# Shaping a nanobody against a helix-turn-helix domain

How do you grip a small helical surface where tyrosines sit among arginines, acids and amides? Polar groups are already well served by water, so a binder that covers them has to offer replacement partners while also fitting against the aromatic rings. That is the problem posed by this HTH cro/C1-type domain-containing protein from Actinomycetota.

Target sequence: MAKSTKVVGLDWLYRKMDEHEYSSLQAVAEACDLNRGNLYRYFTFETRPSIEVLPKLCSGLNASPLEVLTALGIQFD

Starting nanobody (VHH): DVQLVESGGGLVQPGGSLRLSCAYSGSILRNAGYDWYRQAPGKERELVAGISSRGSTGADSTNYADSVKGRFTISRDSAKNTVYLQMNSLKPEDTAVYYCNALWELNRVAGMYWGQGTQVTVSS

Predicted complex (target, then binder):
């Protein structure tokens, strides 16, 4: 039995961008009230965001906390 | 060949000013967005200021860390392929290595480049 592959990181972010018709990482950053460089670093796992970033991501991407945390590489299995 | 080279760091007294430069080369970086980060000893690298990759007819979008708002100004001279950080009213807590960072994005592909860093020391 093969396990499904979760979409995480930058791949997940680009998928959400298509859902919301955001044209660029800058547009996402503006929608979330975040810096574009930090946004990239969060979703490439270069740095961990502070917990205060989570509500901004949820609001700007219309995603649940669980979905966002999973996309940031947090495993809940 | 893609390069980012920071310069303009140094030793300065509290209340003083410095202007950092980030010279970039390579066609991919012409339309990149740029950020300045800094890292003090024993601390994580933190955002200082950013400037977007907007077109020539629109105003550049800038953002600043709360700790530097009103004191630091990021700007770009595209003709000189250089991004600047004007730092005024410097404080000892601004002491850090300052890094230029470029993020380019094209057709759902992105890449990030870091400069080597330039030291800023604010001390009496």
């Amino acid at each position: 039995m093969a396990k499904s592959t979760k979409v995480v990181g930058l791949d997940w972010l680009y998928r959400k961008m298509d859902e919301h018709e955001y044209s660029s990482l800058q547009a996402v950053a503006e929608a979330c009230d975040l810096n574009r460089g930090n946004l990239y670093r969060y979703f490439t796992f270069e740095t961990r965001p502070s917990i205060e970033v989570l509500p901004k991501l949820c609001s700007g991407l219309n995603a649940s906390p669980l979905e966002v945390l999973t996309a940031l590489g947090i495993q809940f299995d | 060949d893609v390069q980012l080279v920071e310069s303009g760091g140094g030793l300065v007294q509290p209340g003083g000013s410095l202007r950092l430069s980030c010279a970039y080369s390579g066609s991919i970086l012409r339309n990149a967005g740029y950020d300045w980060y800094r890292q003090a000893p024993g601390k994580e690298r933190e955002l200082v200021a950013g400037i977007s990759s907007r077109g020539s007819t629109g105003a550049d979008s800038t953002n600043y860390a709360d700790s530097v708002k009103g004191r630091f100004t990021i700007s770009r001279d595209s003709a000189k392929n250089t991004v600047y950080l004007q730092m005024n009213s410097l404080k000892p807590e601004d002491t850090a290595v300052y890094y230029c960072n470029a993020l380019w994005e094209l057709n759902r592909v992105a890449g990030m480049y870091w400069g080597q860093g330039t030291q800023v020391t604010v001390s009496s």

All structures and binding effects here come from computation, and none has been measured. Numbering runs sequentially along each chain, without an antibody scheme. Every substitution is in the binder, and each round is compared with the best design so far, called the template.

## Round 1: Y34W/M112L

Binder Y34 in CDR1 only grazes target R36, while M112 in CDR3 lies against target G37, Y40 and R41. With both replaced, the modelled interaction gets much weaker, and no reliable pose emerges. Branched leucine may fit poorly where flexible methionine lay, or tryptophan may crowd CDR1.

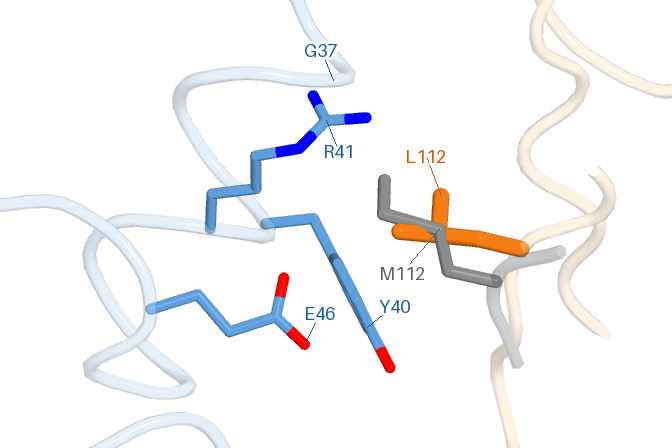
M112L beside target G37, Y40, R41 and E46, with the old side chain gray, the new one orange and target residues blue. Throughout, dashed lines are the polar contacts of just the one model drawn; only those that persist from model to model count as bonds in the text.

## Round 2: L103I/E105A/G111D

In CDR3, L103 packs against target R36 and Y40, and G111 brushes Y40. Binder E105 rests on target Y14, S24 and L25, hydrogen bonding to Y14 and the L25 backbone. The combination is computed to be highly unfavorable, leaving the pose uncertain. Alanine cannot make the glutamate's side-chain bonds, a plausible cost, though the other substitutions may contribute.

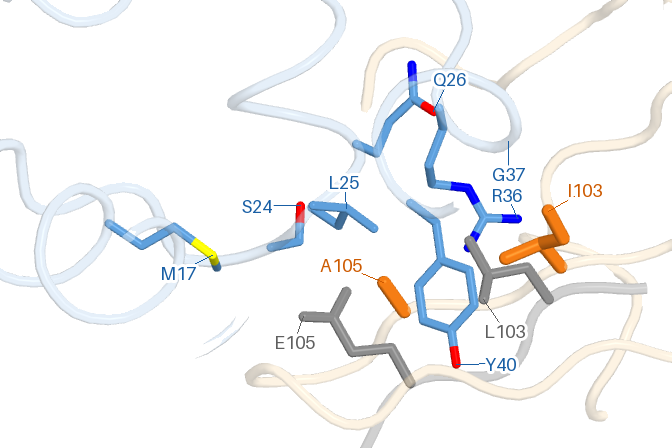
E105A and L103I near target S24, L25, Q26, R36 and Y40.

## Round 3: E105Y/V109D

Binder E105, the partner of the target's L25 backbone, becomes aromatic, and V109, which skims target Y14, becomes acidic. The modelled interaction weakens sharply, with no dependable placement. A bulky ring is probably a poor stand-in for a carboxylate beside backbone amides, but the aspartate's effect cannot be separated out.

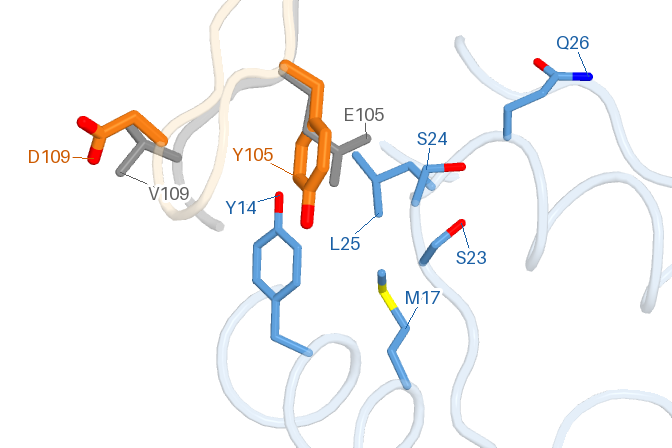
E105Y/V109D laid onto the template's pose, near target Y14, S24 and L25.

## Round 4: G33Q/L103Q

Both binder positions meet target R36: G33 through a backbone hydrogen bond, and L103 through packing that extends to Y40. Glutamine at both is computed to be very unfavorable, and the complex has no convincing geometry. CDR1 may need glycine's backbone freedom, or an amide may be too polar for the leucine's place.

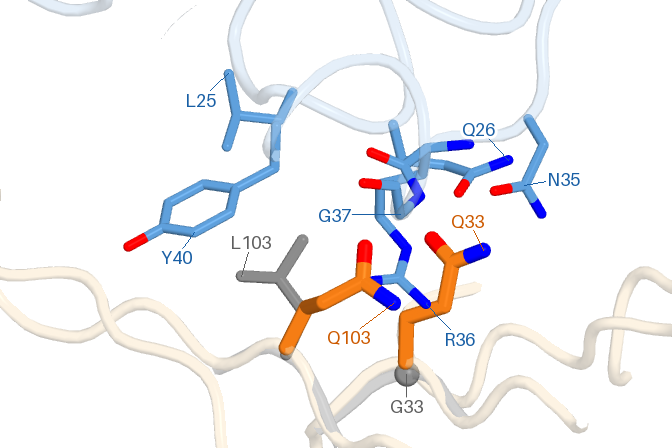
L103Q and G33Q laid onto the template's pose, near target R36, G37 and Y40.

## Round 5: R108Y

Binder R108 in CDR3 leans on target Y14 and forms a salt bridge with D18. Tyrosine makes the modelled interaction weaker. It still packs on Y14 and hydrogen bonds to D18, so the charge pairing may be what is missed, at least in this version of the loop.

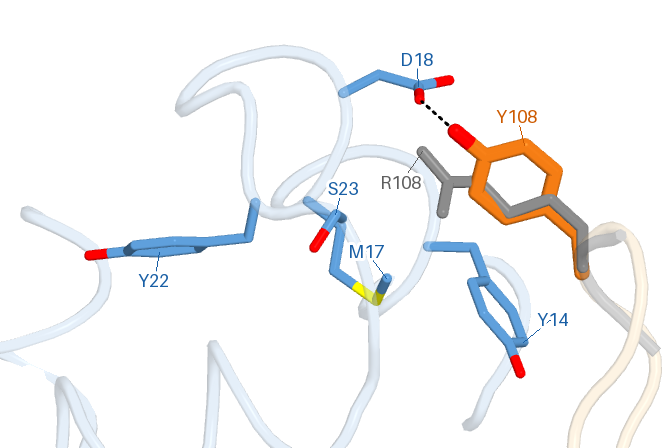
R108Y beside target Y14, M17 and D18.

## Round 6: L103K/E105S/A110V

Binder L103 and A110 both contact target Y40, while E105 bonds to target Y14 and the L25 backbone. The result is a far weaker modelled interaction without a trustworthy pose. Lysine brings positive charge near target R36, serine has little reach, and valine adds bulk by Y40. Any of these could be responsible.

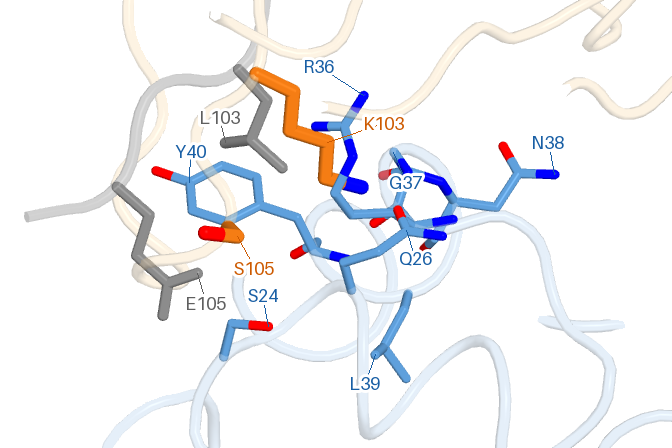
E105S and L103K laid onto the template's pose, near target S24, Q26, R36 and Y40.

## Round 7: G33A/E105S

Binder G33, whose backbone bonds to target R36, gains a methyl group, and E105, lying along target S24 and L25, is shortened. This pair is computed to be strongly unfavorable, and its position on the target is unresolved. Serine may fall short of the L25 backbone, although losing the glycine could also matter.

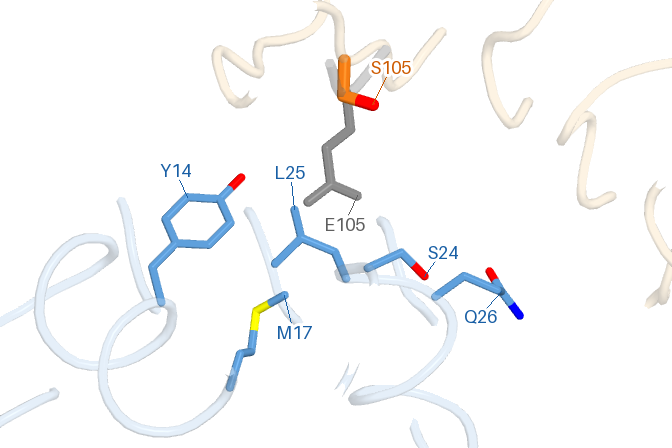
E105S laid onto the template's pose, near target Y14, S24, L25 and Q26.

## Round 8: V109L

Binder V109 makes only glancing contact with target Y14. With leucine, the modelled interaction gets stronger, and this becomes the template.

L109 is just as peripheral, but other contacts shift. Binder R108 gains packing on target M17 and a bond to the Y22 backbone, and binder N63 packs on target N35. Binder D35 loses its salt bridge to target R36, and binder E105 its bond to target Y14. The benefit may be indirect, through a reseating of CDR3.

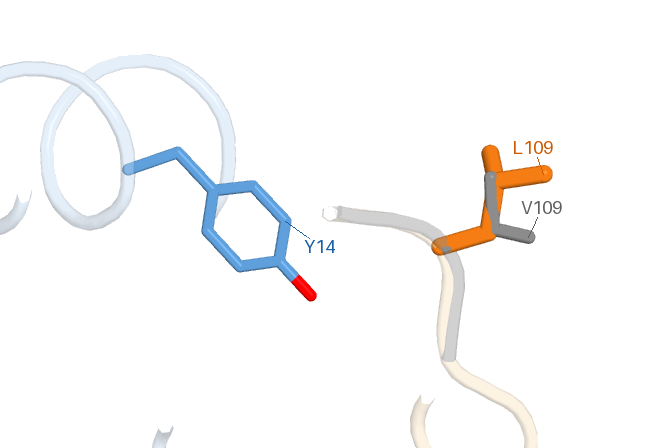
V109L beside target Y14.

## Round 9: S52Q/R54D/A59N

In CDR2, S52 now hydrogen bonds to target Q26, R54 lightly brushes target Q26 and E30, and A59 has no lasting contact. The set is computed to be favorable and is carried forward.

Binder Q52 packs on target Q26, D54 has no steady partner, and N59 hydrogen bonds to target D33. Framework T62 settles against target D33 and L34, while binder N63 gives up its packing on target N35. Engaging this target loop plausibly helps, but no substitution can be credited alone.

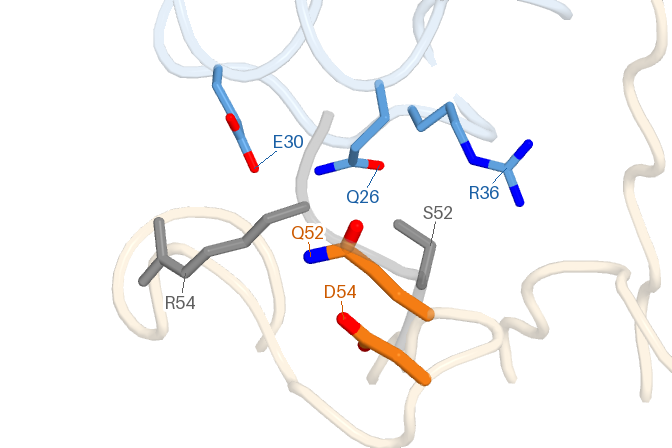
S52Q and R54D near target Q26, E30 and R36.

## Round 10: G33A/N59A/R108Y

Binder G33 now hardly meets target R36, and N59 bonds to target D33. Binder R108 packs on target Y14 and M17, pairs with D18, and bonds to the Y22 and S23 backbone. Replacing all three greatly weakens the modelled interaction, and no credible pose remains. Lost polar contacts at separate ends of the site, or strain in CDR1, could explain it.

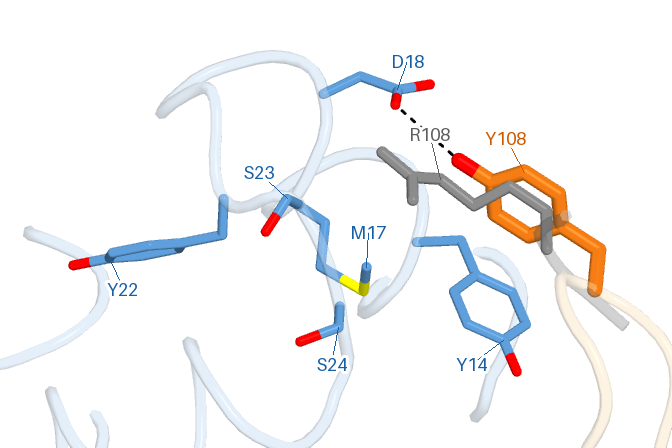
R108Y near target Y14, M17, D18, Y22 and S23.

## Round 11: N59L/R108S

Here binder N59, the partner of target D33, turns nonpolar, and R108, which spans target Y14, M17 and D18, becomes small. The change is computed to be very unfavorable. L59 finds no stable contact and S108 only skims Y14. Binder G33 regains its backbone bond to target R36, which apparently cannot offset those losses.

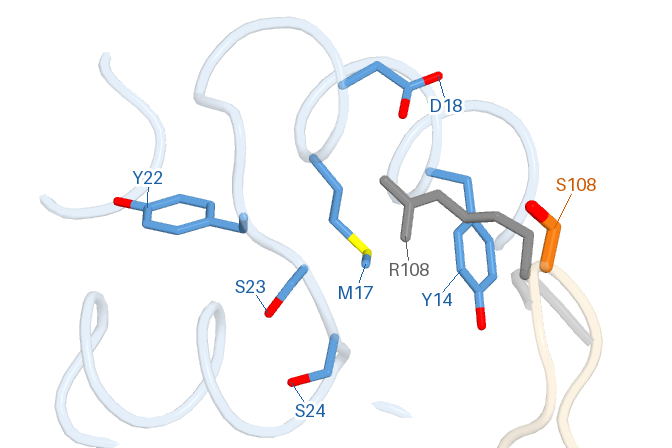
R108S near target Y14, M17 and D18.

## Round 12: A32I/E105D

Binder A32 sits at the fringe of target R36, and E105 packs on target S24 and L25 while bonding to the L25 backbone. The modelled interaction becomes much weaker, with no well-defined pose. Aspartate keeps the charge but is a carbon shorter, which suggests that reach matters, unless the larger isoleucine is the cause.

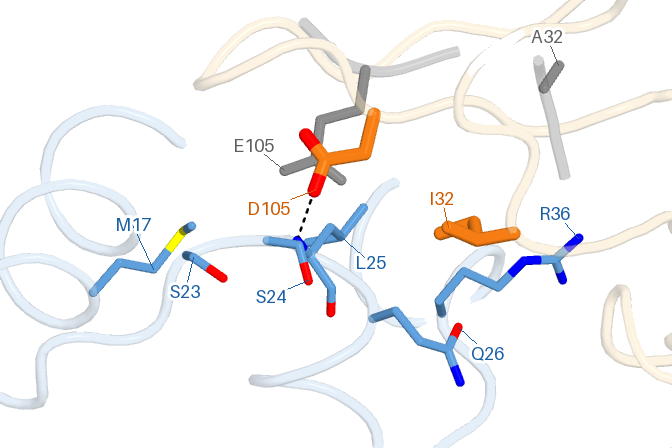
E105D and A32I near target S24, L25, Q26 and R36.

## Round 13: L103K/M112Y

Binder L103 packs on target R36 and Y40 and now also bonds to R36 through its backbone. Binder M112 covers target G37, Y40 and R41. Changing both is computed to be highly unfavorable and leaves the placement in doubt. A cation and a rigid ring may each sit badly on this arginine-flanked patch.

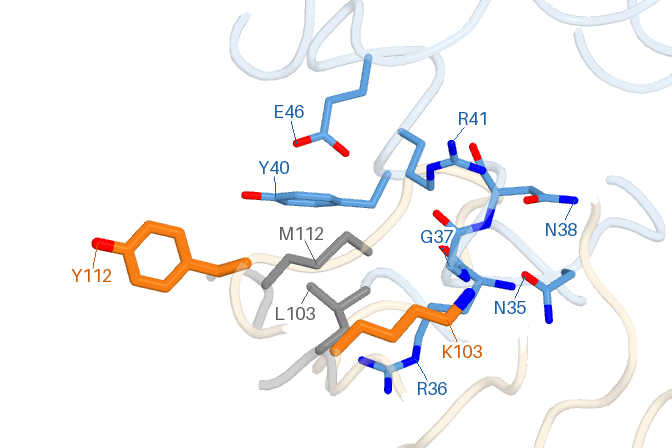
M112Y and L103K laid onto the template's pose, near target R36, G37, Y40 and R41.

## Round 14: G33T/G50S/E105R

Binder G33 and G50 lie at the margins of target R36 and N35, respectively, and E105 bonds to the target's L25 backbone. A far weaker modelled interaction follows, without a reliable pose. Arginine replaces a hydrogen-bond acceptor with a positively charged donor, a likely mismatch, though removing the glycines clouds that reading.

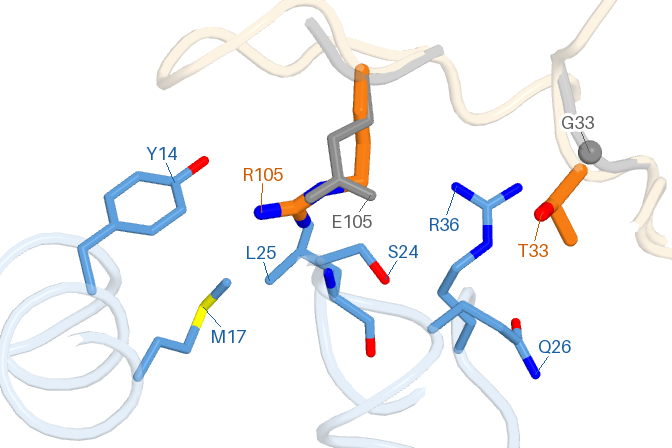
E105R and G33T laid onto the template's pose, near target S24, L25, Q26 and R36.

## Round 15: R108Y/G111L

Binder R108 contacts target Y14, M17, D18 and the Y22 and S23 backbone, while G111 just brushes target Y40. The modelled interaction gets stronger, making this the new template.

Y108 keeps the packing on Y14 and M17 and hydrogen bonds to D18, and L111 has no steady target contact. Binder E105 gains a bond to the target's Q26 backbone, while binder M112 leaves target G37. Since R108Y alone was unfavorable in round 5, the surrounding loop seems to matter.

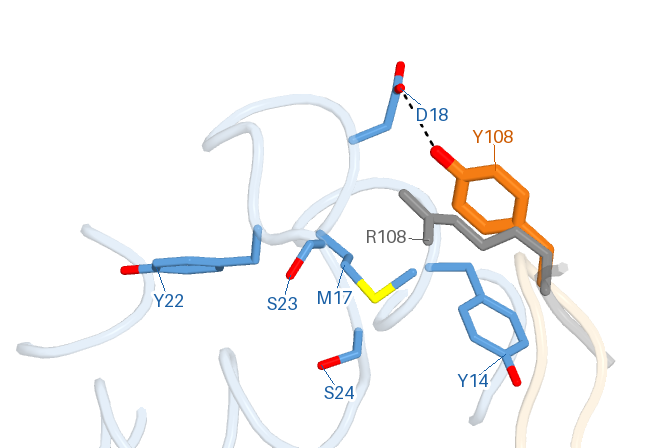
R108Y near target Y14, M17, D18, Y22 and S23.

## Round 16: Y108R

Binder Y108, resting on target Y14 and M17 and bonded to D18, reverts to arginine while L111 stays. The modelled interaction is about unchanged, so the template keeps tyrosine. Arginine restores the D18 salt bridge and the bonds to the Y22 and S23 backbone.

With either residue serving here, G111L is the likely source of round 15's gain. Its contacts do not explain why, but replacing glycine may steady CDR3.

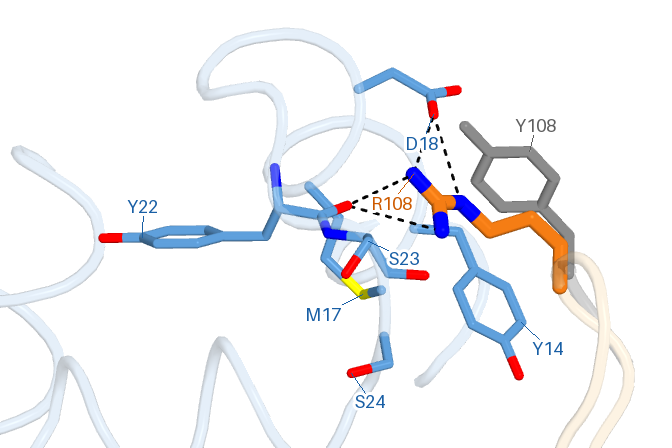
Y108R near target Y14, M17, D18, Y22 and S23.

## Round 17: L103T/L109S

Binder L103 lies against target R36 and Y40, and L109 grazes target Y14. Making both small and polar is computed to be strongly unfavorable, with no convincing pose. Threonine would offer less nonpolar surface, and serine may undo the indirect benefit of L109.

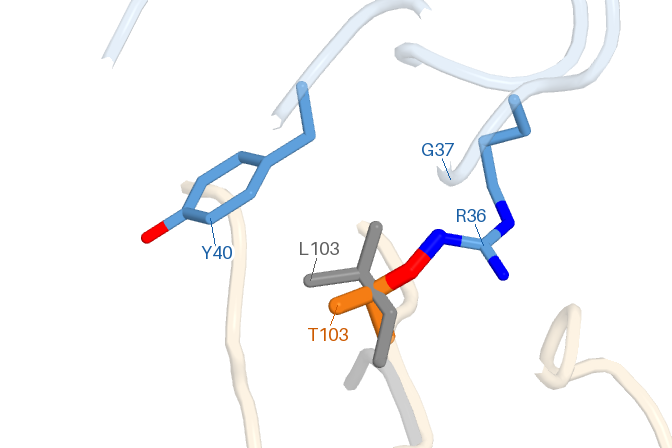
L103T beside target R36, G37 and Y40.

## Round 18: L103Y

Binder L103, packed on target R36 and Y40, is replaced on its own. The modelled interaction gets much weaker, and the pose becomes uncertain. The space probably suits leucine's particular size and nonpolar shape, which would also fit the results for isoleucine, glutamine, lysine and threonine, although those came with other substitutions.

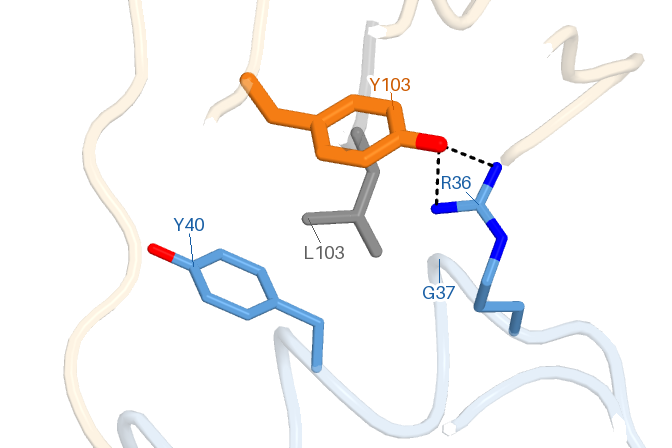
L103Y beside target R36, G37 and Y40.

## Round 19: D35V

Binder D35 in CDR1 hydrogen bonds to target N35. Valine is computed to be very unfavorable, and no dependable pose is found. It cannot make that bond and removes a negative charge near target R36, so this spot seems to need a polar partner.

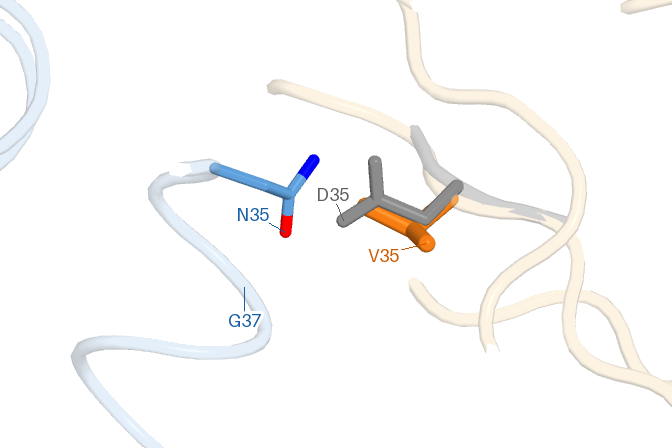
D35V laid onto the template's pose, near target N35 and G37.

## The resulting design

The best design is the round 15 template, which carries S52Q/R54D/A59N/R108Y/V109L/G111L. Its modelled interaction is far stronger than that of the starting nanobody, and its interface is predicted with confidence.

Final sequence: DVQLVESGGGLVQPGGSLRLSCAYSGSILRNAGYDWYRQAPGKERELVAGIQSDGSTGNDSTNYADSVKGRFTISRDSAKNTVYLQMNSLKPEDTAVYYCNALWELNYLALMYWGQGTQVTVSS

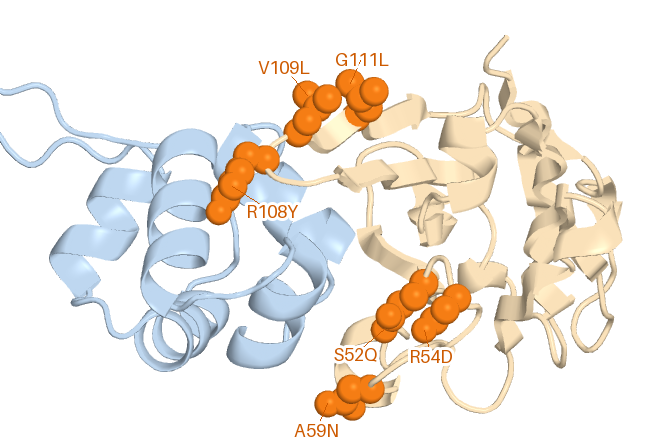
The final complex, with the target pale blue, the binder pale orange and side chains that differ from the start as orange spheres.

## What this target wants

The predictions favor nonpolar packing around target Y40, supplied by binder L103, A110 and M112, with M112 and framework W114 against target R41. Polar groups surround it. Binder D35 and N63 bond to target N35, binder Y37 to target N38, and binder N59 to target D33. Binder E105 reaches the target's L25 and Q26 backbone and, in the final model, pairs with R36.

At binder position 108, the models favor a large side chain that covers target Y14 and M17 and bonds to D18. Arginine and tyrosine do about equally well in the final loop. Leucines at binder 109 and 111 appear to help indirectly.

The clearest things to avoid are tyrosine at binder 103 and valine at binder 35, each computed to be very unfavorable alone. Every variant replacing binder G33, E105 or M112 also has a much weaker modelled interaction, so keeping them is prudent, though none was changed in isolation.